The target is dual specificity protein phosphatase 15.

Target sequence: MGSGMSRVLPGLYIGSLKDSQDRAQMKSNRITHVVSIIEGARPNTSFKEVKYFCIDASDSPHQDLQQYFLETIEFVHRARVLENGNVLIHCLAGVSRSVTIGIAYMMTCTDLSYEKCLNAVRGARKIANPNFGFQRQLQVYEFTRVKTARWRLNKNFGQSKYDDEKVCKENIESFWRQFDRKKIAW

Starting minibinder: DRKIRYYAFLFDLFLESLKRYLKEQNNSKKARKLVSKAIRQFFKSARSKLGPKKFKKFLKKLRKR

Predicted starting complex, target first:
């Protein structure tokens, strides 16, 4: 279990701060772009050729992450689709902030609901658990902004080489298999 | 029933998020008020999604824990 970052889509990983500092993982997963969501986020100068998008944010239900969704989504999608890159989205533990941004992206590059995207992430990363405020922000995004964001993403980038919805559905099936195996726990 | 088990699982994760928040806020009165509102919203949503019959069973399952 040396690797800590989780692949949630082709070219998209979610992980912890420790994962983002791990040269072996960064190299083996060919990470070219990093979204960093921690207090005081700044580029890691040890990775000179990696492109950073830094969000200074706490893991608080009061923290507005919605304000960063559209910019971050564009950064991630450009990296994956136009720049043949691999993106790591990380926070401190890879449980809440990074998962939130990852779900917002997945909701936008697919037609899947918030709940399905969360379960897709959990299928690949069991510990995924955005705080209750971030979950509310994702629900608001779904009802108010996601349709416009999907249209804009398609307009700006066209059809992706990736079948992200298929991969999400496979991860959702993985989530239910894992959940069903734990039936005696409930 | 898988749906009842799923909502119990969601509740456990929700509780972890609430406990972390209260700890960070030193159990302040403002934090407790936000948590109470969040709990009411969770159960309102669960009742809507499960329906009255399954919601009663869900509540019974939570009380046994």

All structures and outcomes here come from comparing computed predictions of the complex, and none is measured.

The first mutant combines Tyr6Arg and Tyr21Arg in the binder's first helix. Tyr6 hydrogen-bonds to target Glu115 and Asn119 and lies against Phe175, Trp176 and Phe179, while Tyr21 meets target Pro61, His62 and Phe132. Predicted binding is far weaker. The pose shifts, Arg6 loses both hydrogen bonds, and Arg21 pairs with target Asp59 instead of its old partners. One new salt bridge apparently cannot make up for two aromatic rings.

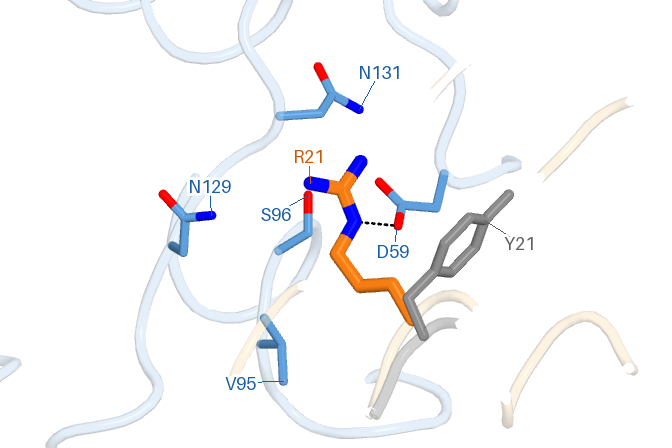
Tyr21Arg near target Asp59, Val95 and Asn131, with the old binder overlaid on the new pose (old side chain gray, new orange, target residues blue). In every panel, a dashed line is a polar contact in that particular model; a bond that most other predictions lack is treated as absent in the text.

Phe14Lys and Arg20Tyr replace a ring resting on target Phe132 and an arginine grazing target Asp59. This mutant ranks far below the incumbent, still the starting design. Lys14 only brushes the target, Tyr20 finds no lasting partner, and binder Leu34 loses target Phe132. Thinner hydrophobic cover over that ring is a likely cause.

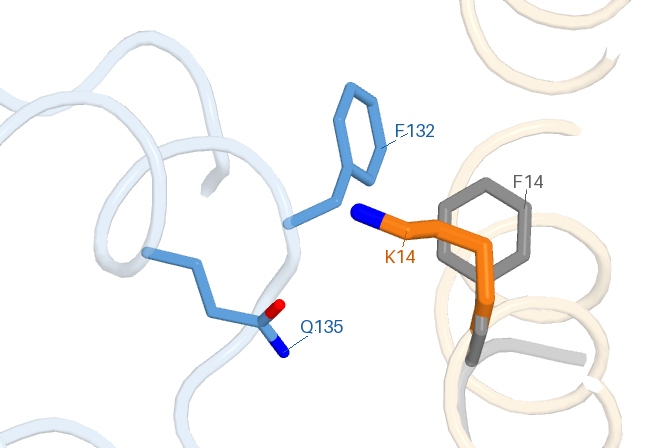
Phe14Lys beside target Phe132 and Gln135.

Phe9Trp, on its own, enlarges a ring that sits against target Phe175 and Phe179. The modelled interface deteriorates. Trp9 keeps both partners and adds target Arg122, but binder Tyr6 loses its bond to Glu115 and binder Phe14 leaves Phe132. In this background, the bigger ring seems to fit at its neighbours' expense.

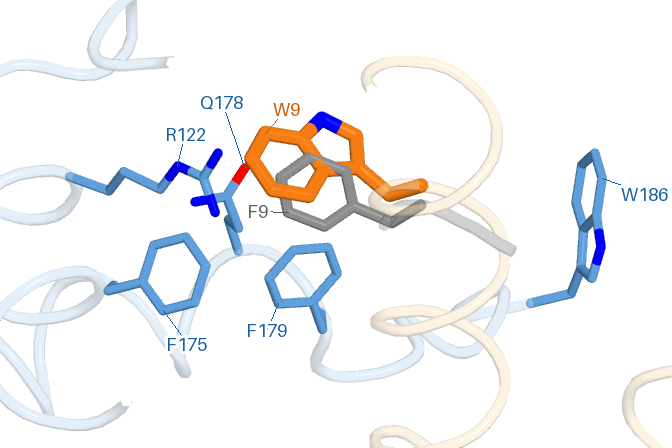
Phe9Trp with target Arg122, Phe175 and Phe179.

Next come Ser17Pro and Glu24Asp. Ser17 hydrogen-bonds to the backbone of target Phe132, and Glu24 just reaches target Asp59. The mutant ranks far lower and cannot be placed reliably on the target. Proline lacks serine's hydroxyl and tends to disrupt a helix, which makes it the likelier culprit.

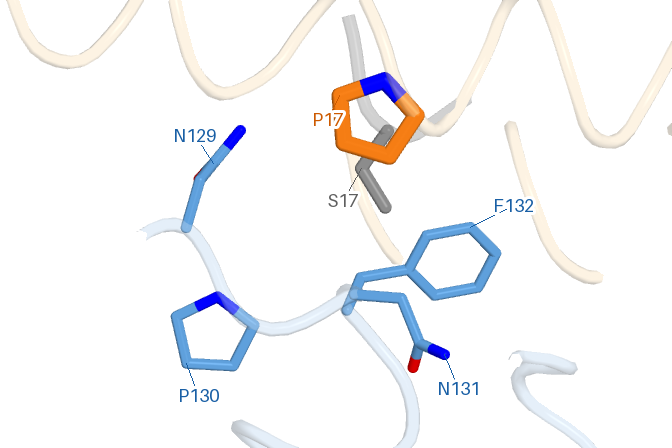
Ser17Pro with target Asn129 through Phe132.

Glu24Lys reverses the charge at that marginal contact with target Asp59. Predicted binding is essentially unchanged, and the incumbent stays. Lys24 also only skims the aspartate, probably too loosely for its charge to matter.

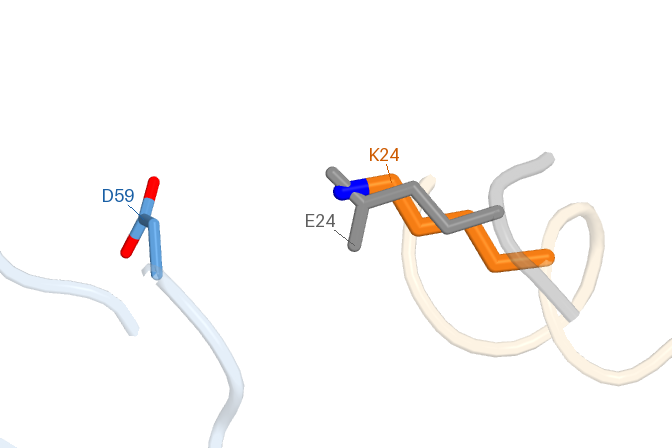
Glu24Lys near target Asp59.

Arg2Lys and Arg5Ser alter the start of the first helix, where both arginines form salt bridges with target Asp180 and lean on Phe179, and Arg2 also touches target Trp176. The modelled interface deteriorates sharply. Lys2 keeps its bridge but loses the tryptophan, and Ser5 retains only Phe179. Arginine may suit this patch because it offers both charge and a long surface for aromatic rings to rest against.

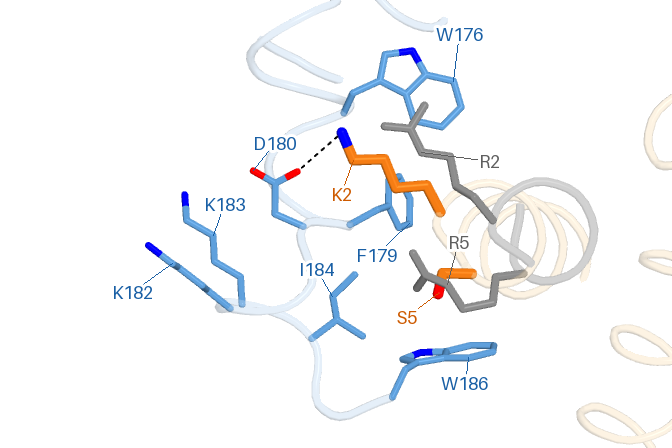
Arg2Lys and Arg5Ser with target Trp176, Phe179 and Asp180.

Ser17Trp replaces the serine bonded to the target's Phe132 backbone, while Lys61Tyr changes a third-helix residue with no stable contact. Predicted binding is much weaker. No trustworthy pose emerges, so the contacts cannot tell us which replacement is responsible.

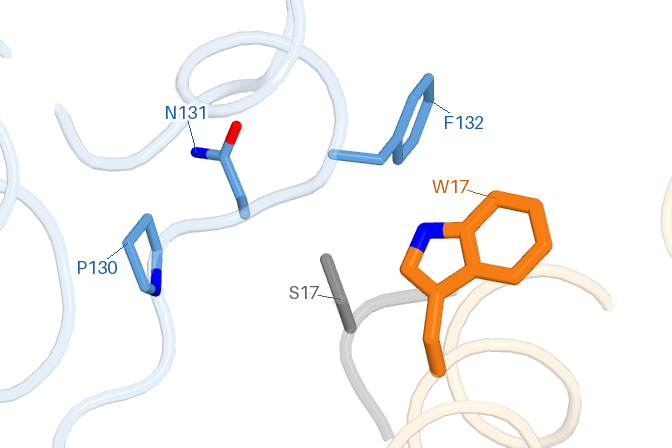
Ser17Trp with target Pro130, Asn131 and Phe132.

Ala8Phe and Ser17Tyr put rings at a position with no regular partner and at that same backbone-bonded serine. The pair ranks lower. Phe8 reaches target Trp186 and Tyr17 lies against target Pro61, Asn131 and Phe132, but the backbone bond is gone and binder Tyr21 loses packing against His62 and Phe132. The added surface seems worth less than what it displaces.

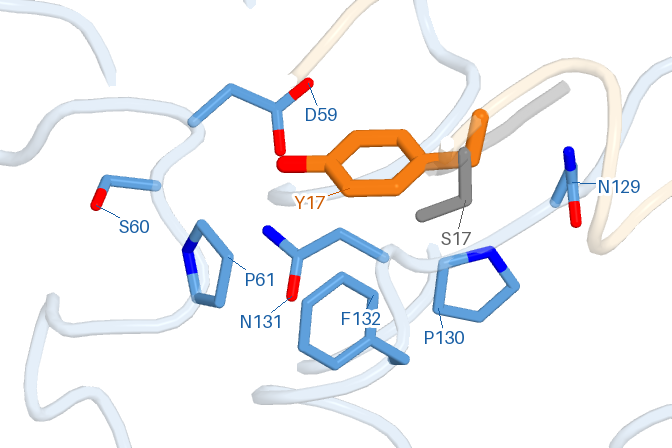
Ser17Tyr among target Pro61, Asn131 and Phe132.

Leu18Phe, at a contact with target Phe132, is paired with Arg20Tyr, at the fringe near target Asp59. The modelled interface deteriorates. Phe18 merely grazes target Asn129, Tyr20 settles on target Ile127, and binder Phe14 and Tyr21 let go of Phe132 and His62 respectively. This suggests that the helix now sits less favorably.

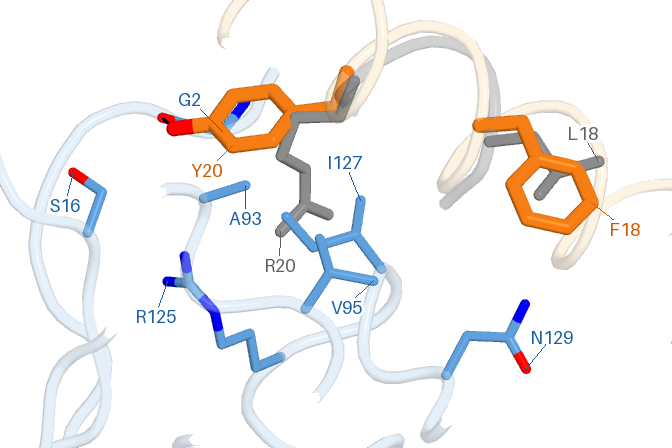
Leu18Phe and Arg20Tyr near target Ile127 and Asn129, with the old binder overlaid on the new pose.

Tyr6Leu and Tyr21Met put nonpolar side chains where the tyrosines hydrogen-bond to the target, the first to Glu115 and Asn119 and the second to His62. Predicted binding is weaker. Leu6 still touches target Trp176 and Phe179, and Met21 target Pro61 and Phe132, but those bonds vanish, and binder Glu24 comes close to the like-charged target Asp59. Hydrophobic bulk appears to do only part of a tyrosine's job.

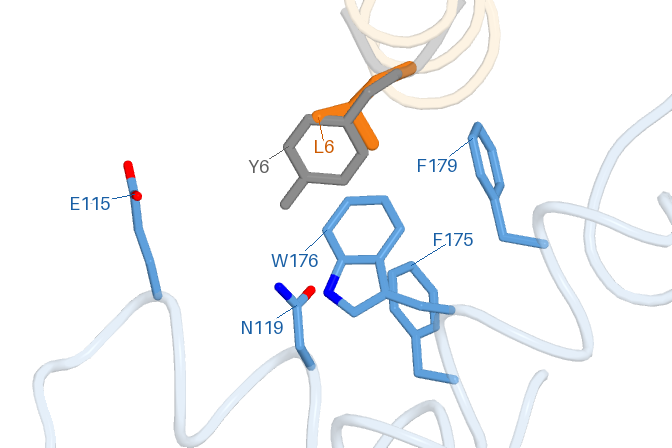
Tyr6Leu with target Glu115, Asn119, Trp176 and Phe179.

Ser17Gln lengthens the polar side chain facing the target's Phe132 backbone, and Lys44Ser changes a second-helix residue with no steady partner. The modelled interface improves, and this mutant becomes the incumbent. Gln17 keeps the original bond, adds others to target Asn129 and the Pro130 backbone, and rests on Asn131. Its longer amide plausibly explains the gain, since Ser44 makes no lasting contact, although the two are not tested separately.

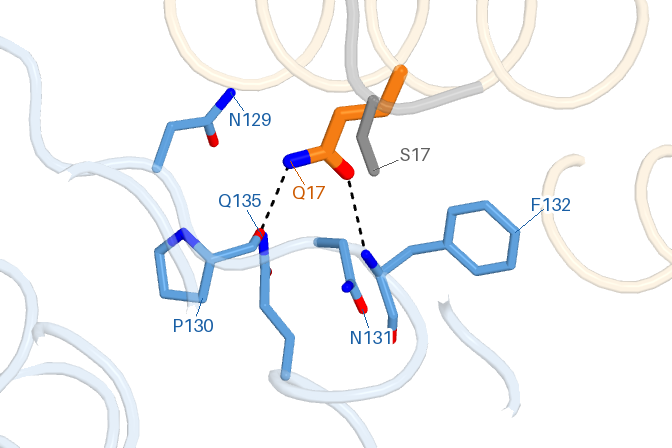
Ser17Gln with target Asn129 through Phe132.

Gln17Leu and Lys49Asp change that glutamine and a second-helix lysine that, in the incumbent, forms a salt bridge with target Glu115. The result ranks far lower. Leu17 touches only target Asn129, and Asp49 has no stable partner. Either loss could matter, as leucine's side chain cannot hydrogen-bond and aspartate carries the same charge as glutamate.

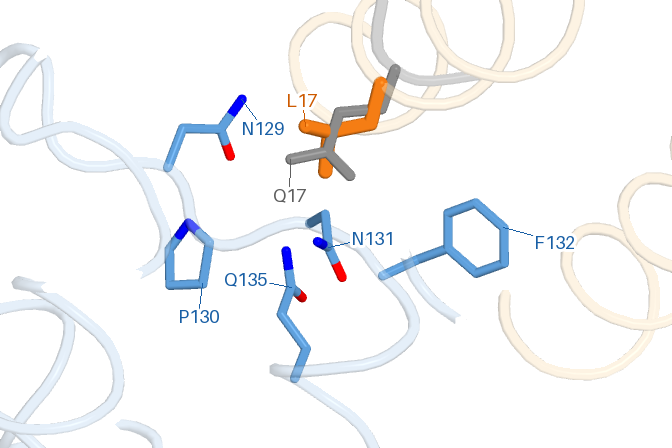
Gln17Leu with target Asn129 through Phe132.

Phe9Trp is now tried together with Leu34Phe. In the incumbent, Phe9 touches target Arg122, Phe175 and Phe179, and Leu34, in the second helix, touches target Phe132. Predicted binding is stronger, and both replacements are carried forward. Trp9 has the same partners as before, whereas Phe34 spans target Pro61, His62 and Phe132, and binder Ala38 regains a contact with Phe132. The broader ring at 34 is a tempting explanation, given how Trp9 fares alone, but the background has changed too, so the credit cannot be assigned.

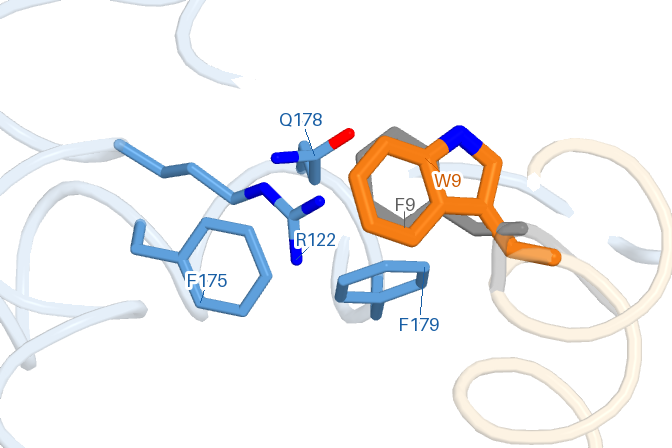
Phe9Trp with target Arg122, Phe175, Gln178 and Phe179.

Arg2Tyr and Trp9Tyr replace the arginine on target Trp176, Phe179 and Asp180 and the tryptophan on target Arg122, Phe175 and Phe179. This mutant ranks lower. Tyr9 keeps the same partners, while Tyr2 loses the salt bridge and the contact with Trp176, which points tentatively to position 2.

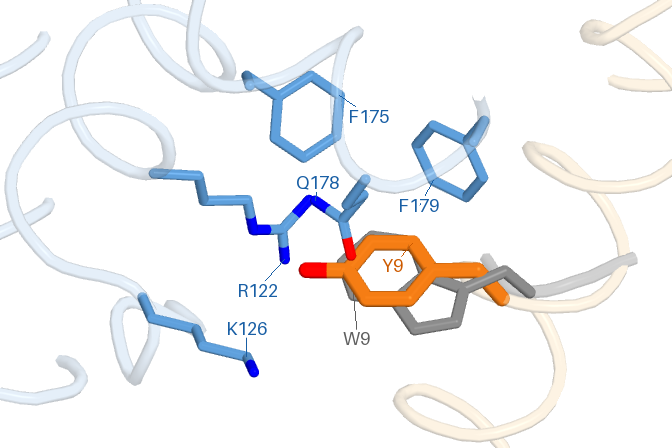
Trp9Tyr with target Arg122, Phe175 and Phe179.

Ala38His enlarges a small second-helix residue touching target Phe132. The modelled interface holds about level, so alanine stays. His38 meets the same ring and gains no new partner, suggesting there is room here but little reward for filling it.

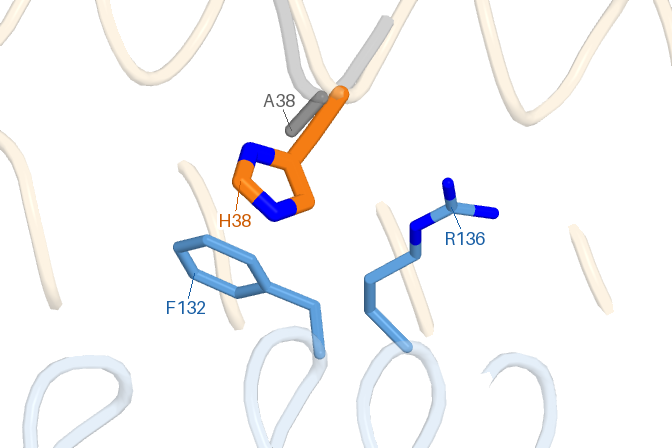
Ala38His beside target Phe132 and Arg136.

Tyr6Leu and Gln17Leu act on two hydrogen-bonding sites, one at target Glu115 and Asn119, the other at target Asn129, Pro130 and Phe132. Predicted binding is far weaker, and no dependable pose is found. Removing polar groups at both sites may leave too little to hold the helix in register.

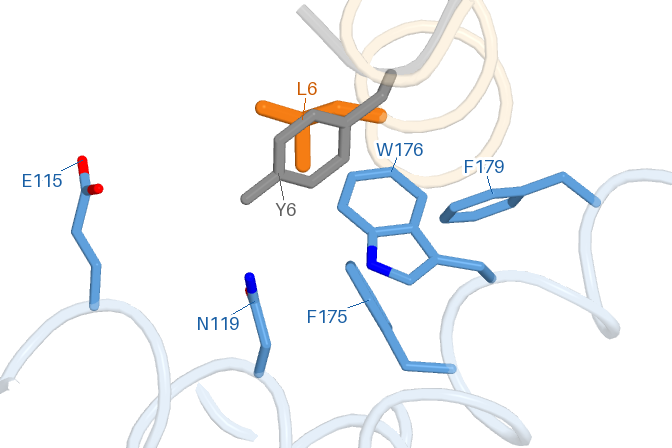
Tyr6Leu with target Glu115, Asn119, Phe175, Trp176 and Phe179.

Ser45Asp changes a second-helix serine that scarcely reaches target Gln139. The mutant ranks higher and takes over as the incumbent. Asp45 hydrogen-bonds to that glutamine, probably because the carboxylate extends farther and is a good acceptor for its amide. With no accompanying replacement, the gain belongs to this one.

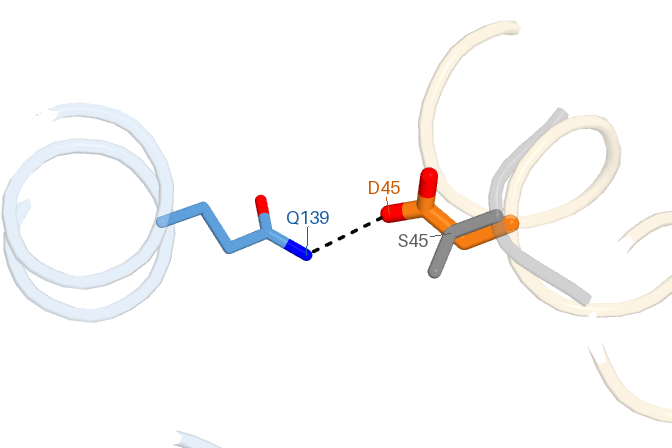
Ser45Asp beside target Gln139.

Gln17Trp puts a large ring in place of the amide bonded to target Asn129, Pro130 and Phe132. Predicted binding is about the same, and glutamine is retained. Trp17 bonds to the backbone of target Asn129 and Pro130 and lies against Ser96, Pro130, Asn131 and Phe132. Hydrogen bonding to this loop thus seems to matter more than size. The contacts do not explain why tryptophan fares so differently in the earlier background, alongside Lys61Tyr.

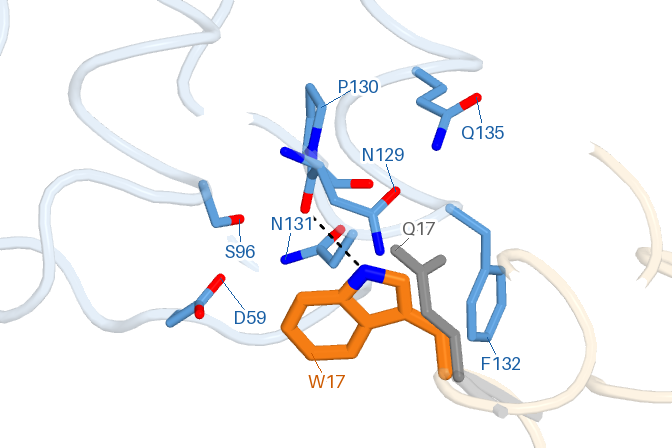
Gln17Trp with target Ser96 and Asn129 through Phe132.

The best design overall carries Phe9Trp, Ser17Gln, Leu34Phe, Lys44Ser and Ser45Asp. It ranks far higher than the start, and its interface is predicted with confidence.

Final sequence: DRKIRYYAWLFDLFLEQLKRYLKEQNNSKKARKFVSKAIRQFFSDARSKLGPKKFKKFLKKLRKR

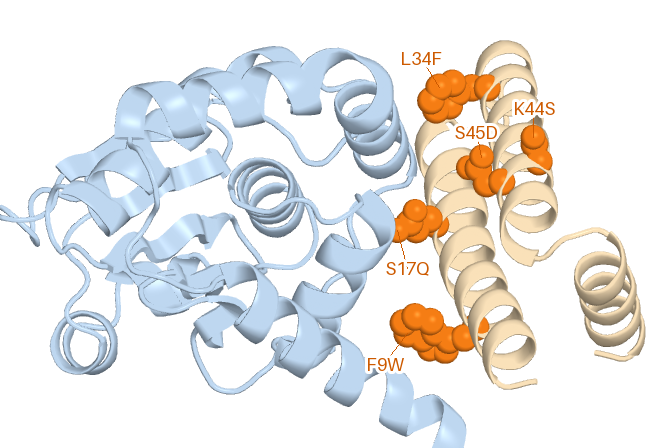
The final complex, with the target pale blue, the binder pale orange and the side chains that differ from the start as orange spheres.

The predictions favor a binder that covers two aromatic patches and makes polar contacts around them. At target Phe175, Trp176 and Phe179, that means arginines at binder positions 2 and 5 near target Asp180, an aromatic ring at 9, and a tyrosine at 6 that also bonds to target Glu115 and Asn119. Around target Pro61, His62 and Phe132, they favor binder Phe14, Leu18, Tyr21 and Phe34. Binder position 17 does best with a side chain that hydrogen-bonds to the target's Asn129 to Phe132 stretch, as glutamine does. The second helix adds an acceptor at 45 for target Gln139 and a positive charge at 49 for target Glu115.

The warnings come mostly from paired replacements, so they are less certain for any single position. The predictions disfavor proline or leucine at 17, charged residues in place of the rings at 6, 14 and 21, and trading established hydrogen bonds or salt bridges for nonpolar contact alone.